User: The target is large ribosomal subunit protein eL18 from Thermoproteus sp. CP80.

Target sequence: MHLSKLWREKSTDGQAQRRGKPRPITFKYGQRRGGVPPNPTGPTNVRLRMLARFLRKAAKSNEAPIWAYVADLISAPRRRRVAVGVGKLNKLVNDGDVVVVPGKLLGGGRLQKKVTVAALAASRTAAEAVLESGGRLVPISALVRENPKGTNVKIVI

Starting nanobody: QVQLQESGGGLVQAGGSLRLSCAASGRTDSLDTMGWFRQAPGKEREFVTAIYLELGLTNYADSVKGRFTISRDNAKNTAYLQMNSLKPEDTAVYYCAGAEVAAFKNPSFYDYWGQGTQVTVSS

Modelled complex:
């Protein structure tokens, strides 16, 4: 949960609502703290490094290796980064499951199960699929805070 | 903490319109979703509509599609429910709800609830 952010931060509602192309959902993560400078690839890369650091600390403090594994996957080189379609997700999960996608959730296919999905990003159609099935979409950091030991969490690659 | 306050309820004739407002205050930056639920006497609370604020994605219960519209004013941290072509079966207490996650119809995902506003539709 991003406690210090105002509801209107990153709001482009008056402008973004009229744009012709949808943008992917970029989930909120831990904020940059103490002025960590942007690295050459810009703010998203910094947010991923901060999330990876958060996950590795959570793995150690909670004796939960799952978070270190997720940290490794989100830190992977660009060509190896995870992208999962909702159709694949539907095949691998059951109603009520809690799932981490350590990358982008893609549209295409059907999701017919009510699941909690934590991901780095989701396309508009993927977000709709999860939400319309009665599930929820959460940031990975929020899932860690809800379930620090990662009990019964599935990773879908 | 987020506080939600509804306004705009009242008595209206069938076929009429009302606009409900839900003002959010407190740590409103934690909200990802705002929604409306309703409860008629003797019935369970039911989903009416919700908006996922980041992308403006909306969802509506089938019973209100085409008649109700959810919208928001981010400058005022306020969600609106425009209710047109009202029917006696729309009579209920309407509750505003807020969630810190992206969610639509499942009330258990909503963390914050208003006190409710009565809407009565006379025939």
């Amino acid at each position: 949960m991003h406690l210090s952010k105002l509801w209107r931060e990153k709001s482009t509602d008056g402008q973004a609502q009229r744009r012709g192309k949808p943008r992917p959902i970029t989930f909120k993560y831990g904020q940059r703290r103490g002025g960590v400078p942007p690295n050459p690839t810009g703010p998203t890369n910094v947010r991923l490094r901060m999330l990876a650091r958060f996950l590795r600390k959570a793995a150690k403090s909670n004796e939960a290796p799952i978070w270190a594994y997720v940290a490794d996957l989100i830190s992977a080189p660009r060509r190896r980064r995870v992208a999962v379609g909702v159709g694949k997700l539907n095949k691998l999960v059951n109603d009520g499951d809690v799932v981490v996608v350590p990358g982008k959730l893609l549209g295409g296919g059907r999701l017919q199960k009510k699941v909690t999905v934590a991901a780095l990003a989701a396309s508009r159609t993927a977000a709709e699929a999860v939400l319309e099935s009665g599930g929820r979409l959460v940031p990975i950091s929020a899932l860690v805070r809800e379930n620090p030991k990662g009990t019964n969490v599935k990773i879908v690659i | 903490q987020v506080q939600l306050q509804e306004s705009g309820g009242g008595l209206v004739q069938a076929g009429g319109s009302l606009r409900l407002s839900c003002a959010a205050s407190g740590r409103t930056d934690s909200l990802d979703t705002m929604g409306w639920f309703r409860q008629a006497p003797g019935k369970e609370r039911e989903f009416v509509t919700a908006i996922y604020l980041e992308l403006g994605l909306t969802n509506y219960a089938d019973s209100v599609k085409g008649r109700f519209t959810i919208s928001r004013d981010n400058a005022k941290n306020t969600a609106y429910l425009q209710m047109n072509s009202l029917k006696p079966e729309d009579t209920a207490v309407y509750y505003c709800a807020g969630a810190e996650v992206a969610a639509f119809k499942n009330p258990s995902f909503y963390d914050y609830w208003g006190q409710g506003t009565q809407v009565t539709v006379s025939s």

All structures and binding effects here are computed, not measured.

Numbering each chain sequentially, what does L55F/K105R/F109W do to the nanobody in the first round?

Expert: It is predicted to bind far better and becomes the best design so far. In CDR2, F55 keeps leucine's backbone hydrogen bond to target R124, while its larger ring trades target I25 for S123 and A127. In CDR3, R105 loses lysine's hydrogen bond to the backbone of target E132, and W109 rests on target R136 but leaves G135. The pose shifts, and binder N59 gains a hydrogen bond to E132. The larger aromatics may fit better, but no swap can be credited alone.

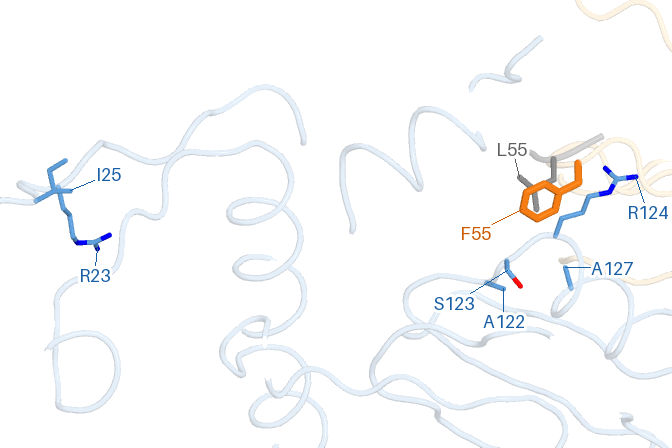
L55F near target I25, S123, R124 and A127, with the old side chain gray, the new one orange and target residues blue. Each close-up shows one of several predicted models, with close polar atoms joined by dashes; the text follows the consensus of the predictions, so the two can differ.

User: Building on that, what about D29E/F104Y?

Expert: The pair is predicted to be very harmful. Beforehand, D29 in CDR1 only grazes target K5, while F104 in CDR3 lies against target L131. Afterward there is no reliable pose to inspect. Tyrosine's hydroxyl may suit that hydrophobic contact poorly, though the swaps are not separated.

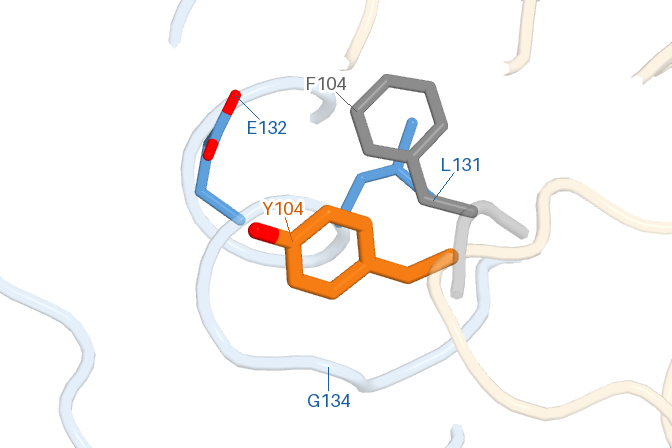
F104Y overlaid on the earlier pose, beside target L131, E132 and G134.

User: How does D29Y/L57I/V101Q fare?

Expert: By the model, it is much less likely to bind. Binder L57 normally spans target R124, A127 and E128, and binder V101 meets target V138. The variant has no dependable placement. Branching closer to the backbone at 57, or a polar amide at 101, could spoil that packing, and Y29 may also contribute.

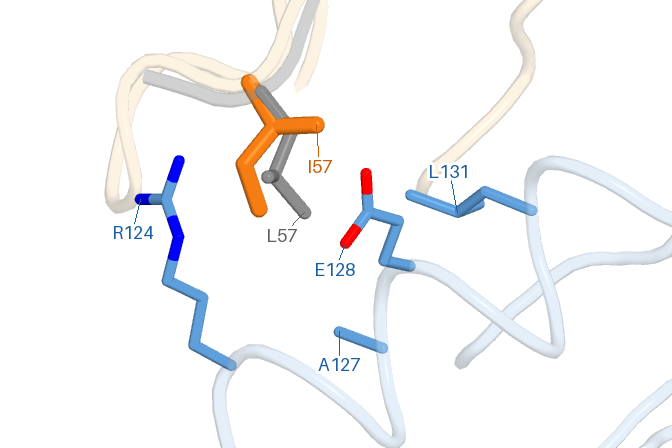
L57I superimposed on the earlier pose, with target R124, A127, E128 and L131.

User: And D32S/A102V?

Expert: Predicted binding is far worse. In CDR1, D32 has a salt bridge with target K5, which serine cannot make. In CDR3, A102 sits against target L131 and L137, with a backbone-to-backbone hydrogen bond to L137. Valine may be too bulky for so close an approach, but the new pose is uncertain and either swap could be responsible.

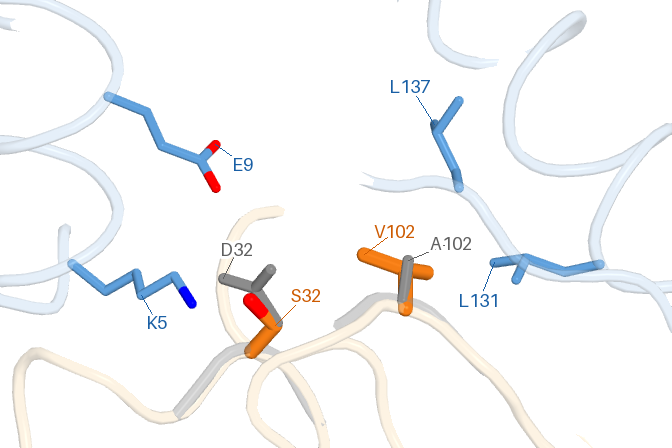
D32S/A102V laid over the earlier pose, near target K5, E9, L131 and L137.

User: What does Y52M do by itself?

Expert: This CDR2 swap is predicted to do a great deal of harm. Y52 covers A127 and L131 on a target helix, and with methionine the model cannot settle on a complex. Since methionine is also hydrophobic, the site probably favors something more particular to tyrosine, such as its flat, rigid ring.

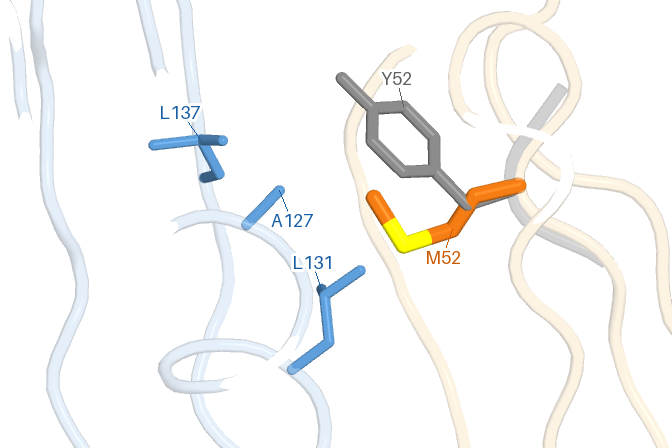
Y52M placed on the earlier pose, facing target A127, L131 and L137.

User: What happens with F104V?

Expert: The design is far less likely to bind, according to the model. The ring of F104 reaches target L131, whereas the valine variant yields no trustworthy pose. Valine keeps the nonpolar character but probably lacks the length and surface to cover that leucine.

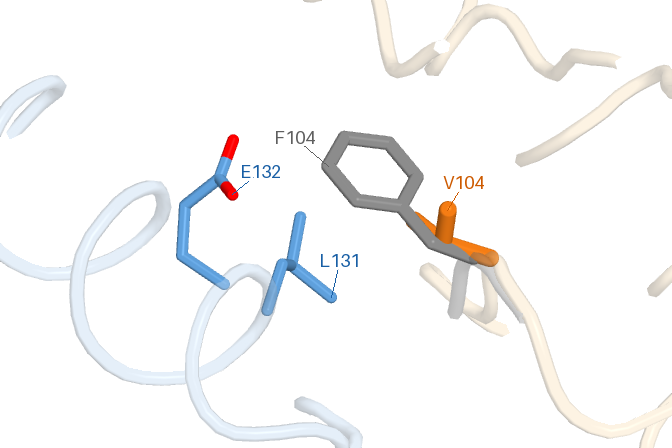
F104V overlaid on the earlier pose, next to target L131 and E132.

User: How about E54R, in CDR2?

Expert: It is predicted to be helpful and is carried forward. E54 only brushes target M1, and R54 has no lasting partner, although binder W109 gains contact with target G135. The contacts at 54 do not explain the improvement, so reversing the charge may act indirectly.

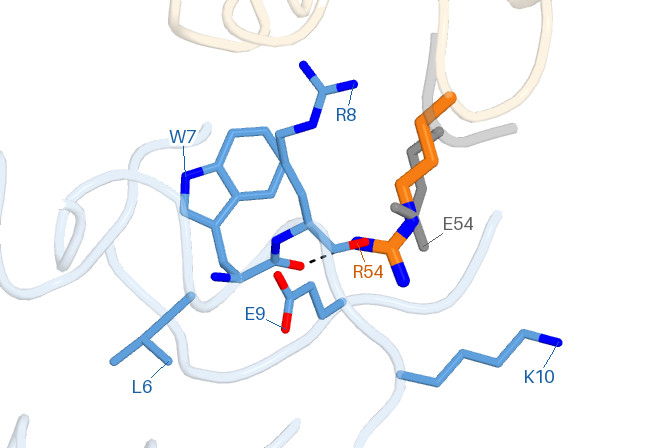
E54R with the target stretch from L6 to K10.

User: What comes of R54S/A102G?

Expert: That variant is predicted to bind much worse, so it is dropped. Binder R54 has no stable contact to lose, while A102 provides packing against target L131 and L137 and the backbone bond to L137. With no reliable new pose, this round alone cannot tell which swap matters.

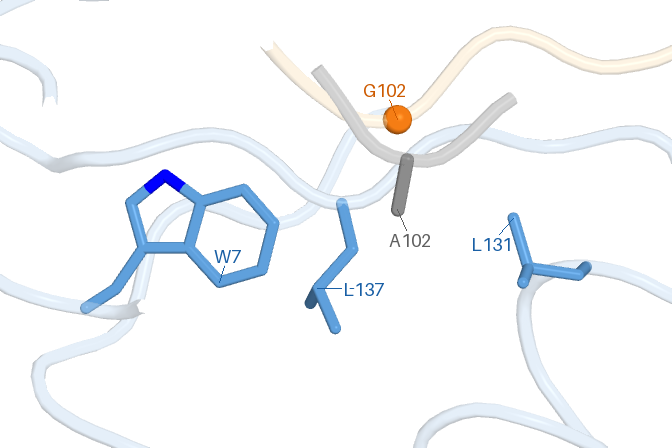
A102G superimposed on the earlier pose, among target W7, L131 and L137.

User: And A102G alone, keeping R54?

Expert: The model makes this more likely to bind, and it becomes the best design so far. G102 gives up alanine's packing but keeps the backbone hydrogen bond with target L137, and binder D29 gains a salt bridge to target K5. Glycine's small size and flexibility may ease pairing with the target strand. This also points to R54S as the trouble in the previous round, at least alongside G102, though the contacts do not show why.

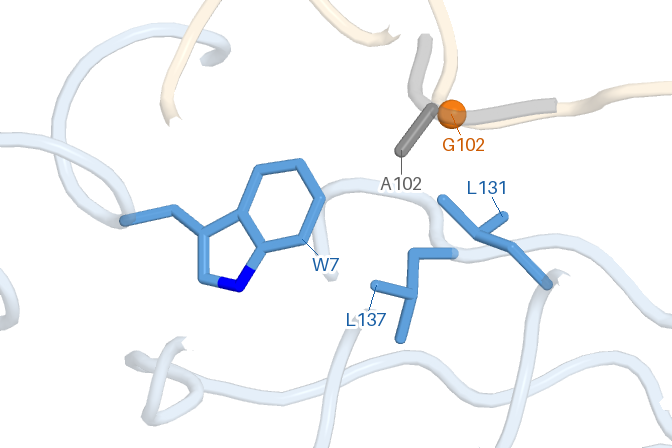
A102G beside target W7, L131 and L137.

User: What does E100L change in CDR3?

Expert: It is predicted to be harmless but brings no gain, so E100 stays. Neither glutamate nor leucine holds a steady contact with the target here, which may be why removing the charge matters so little.

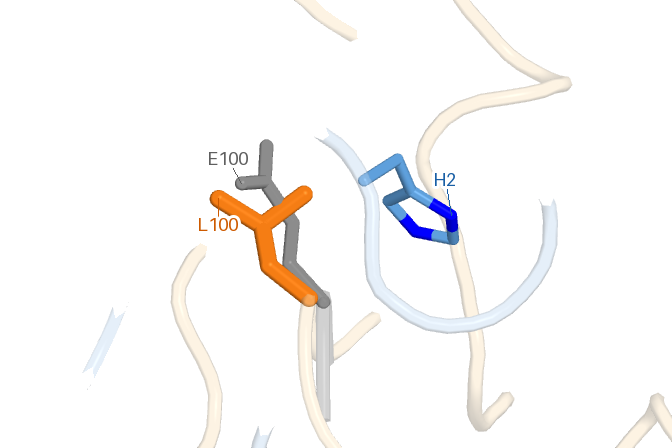
E100L shown with target H2.

User: What about D29W/V101G?

Expert: Predicted binding is about the same, and the pair is not kept. W29 still lies against target K5, replacing the salt bridge with a backbone hydrogen bond to target R8. G101 merely skims target V138 and its neighbors, where valine makes firm contact with V138. Meanwhile, binder E100 picks up packing on target P139 and a salt bridge with target R145. Gains and losses may cancel.

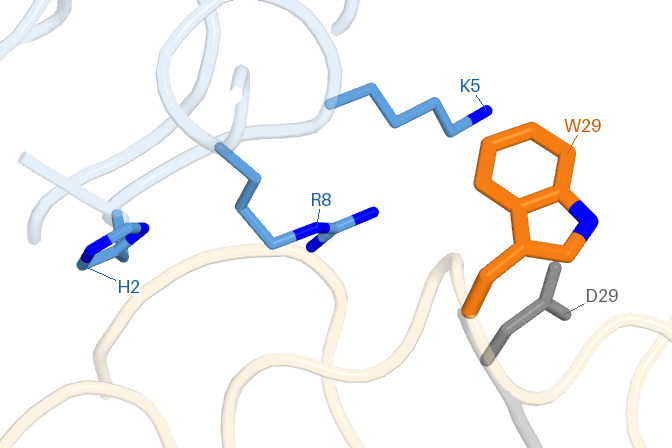
D29W near target H2, K5 and R8.

User: How does D32G turn out?

Expert: The model finds it about as likely to bind, leaving the best design so far unchanged. By this stage binder D32 forms its salt bridge with target R8, and glycine makes no lasting contact. That bridge seems dispensable, perhaps because pairing charges barely repays the cost of taking them out of water.

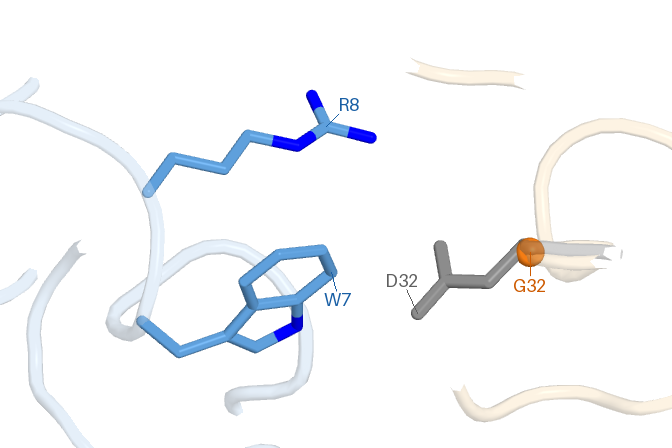
D32G alongside target W7 and R8.

User: What is the effect of D29E/F55Y?

Expert: It is predicted to be neutral and is not adopted. E29 loses aspartate's contacts with target K5. Y55 preserves phenylalanine's contacts with target S123, R124 and A127 and adds a hydrogen bond to the backbone of target A122, as the pose shifts. Either ring appears acceptable at 55, although the swaps could be offsetting each other.

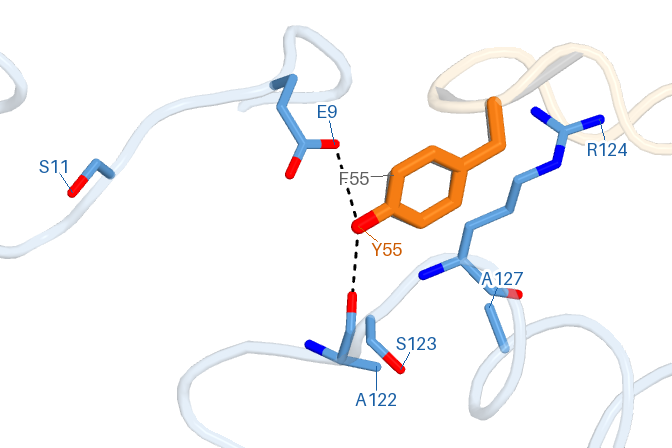
F55Y with target A122, S123, R124 and A127.

User: And D32A/E100L together?

Expert: This pair is predicted to bind better, and both swaps are kept. A32 loses the salt bridge to target R8, position 100 still has no steady partner, and binder Y52 loses contact with target A127, so the contacts do not account for the gain. Because E100L alone is neutral, D32A seems to matter, by itself or in combination. D32G is also neutral, so simply removing that charge is not enough. An effect on loop shape is possible.

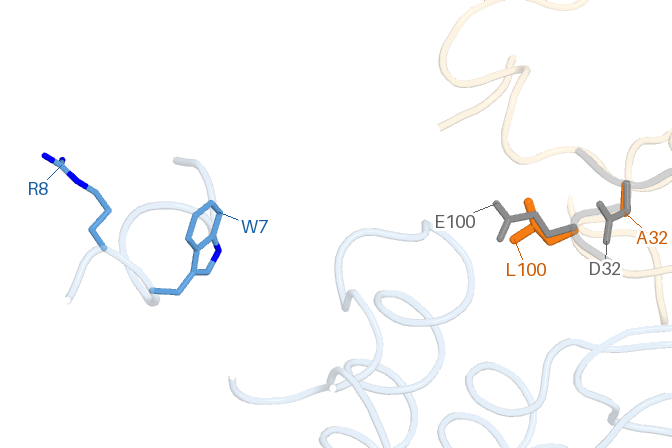
D32A/E100L in the vicinity of target W7 and R8.

User: What does L57V/G102S do?

Expert: The model predicts serious harm. Binder L57 lies across target R124, A127 and E128, and G102 pairs with the backbone of target L137, but the variant cannot be placed with confidence. Valine may fall short of the helix, or serine may disturb the strand pairing.

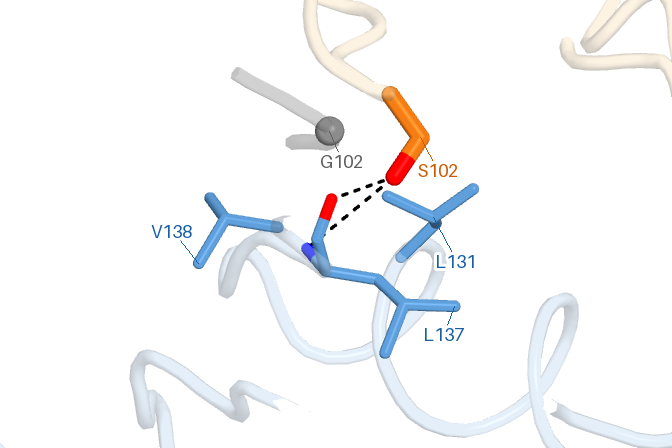
G102S next to target L131, L137 and V138.

User: How does F55K/F104Y compare?

Expert: It is predicted to bind far worse, with no convincing pose. It alters both the F55 ring on target S123, R124 and A127 and the F104 ring on target L131. Lysine would bring a positive charge near R124, and tyrosine a hydroxyl near L131. Both rounds containing F104Y fare badly, which casts suspicion on it without isolating it.

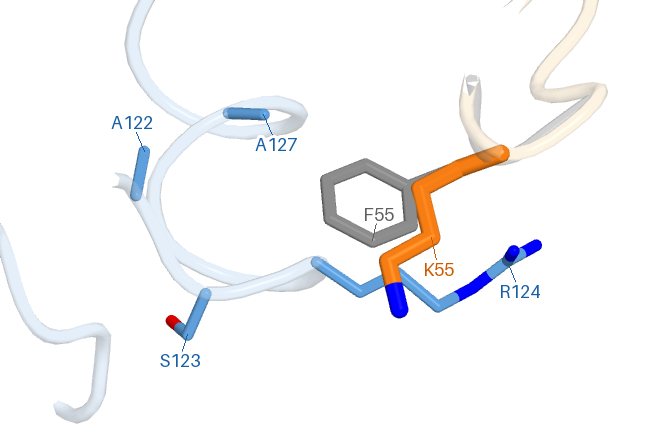
F55K laid over the earlier pose, near target A122, S123, R124 and A127.

User: Which design is best overall, and what does this target want from a binder?

Expert: The best carries D32A/E54R/L55F/E100L/A102G/K105R/F109W. It is predicted to bind far better than the start, with a confidently modelled interface.

Final sequence: QVQLQESGGGLVQAGGSLRLSCAASGRTDSLATMGWFRQAPGKEREFVTAIYLRFGLTNYADSVKGRFTISRDNAKNTAYLQMNSLKPEDTAVYYCAGALVGAFRNPSWYDYWGQGTQVTVSS

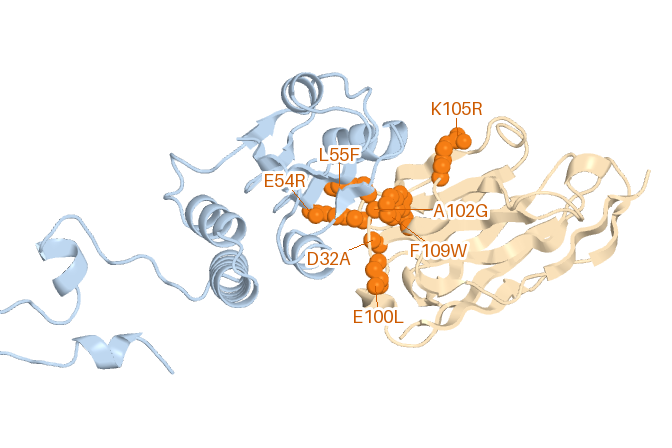
The final complex, with the target pale blue, the binder pale orange and side chains that differ from the start as orange spheres.

The predictions favor covering the target helix from R124 to E132 with aromatic and hydrophobic side chains. On the binder, that means tyrosine at 52 and phenylalanine at 104 against target L131, phenylalanine or perhaps tyrosine at 55, and leucine at 57, with N59 hydrogen bonding to target E132.

Along the neighboring target strand, they favor glycine over alanine at binder 102 for backbone pairing with L137. Binder W109 rests on target R136, and V101 on target V138, though that valine can go when other contacts appear. Arginine at binder 54 and the A32/L100 pair are favored for reasons the contacts leave open, while the CDR1 salt bridges look optional.

The clearest swaps to avoid are Y52M and F104V, which each remove a ring from target L131, and R54S alongside G102. From combined swaps only, the predictions also caution against lysine at binder 55, isoleucine or valine at 57, glutamine at 101, anything larger than alanine at 102, and tyrosine at 104.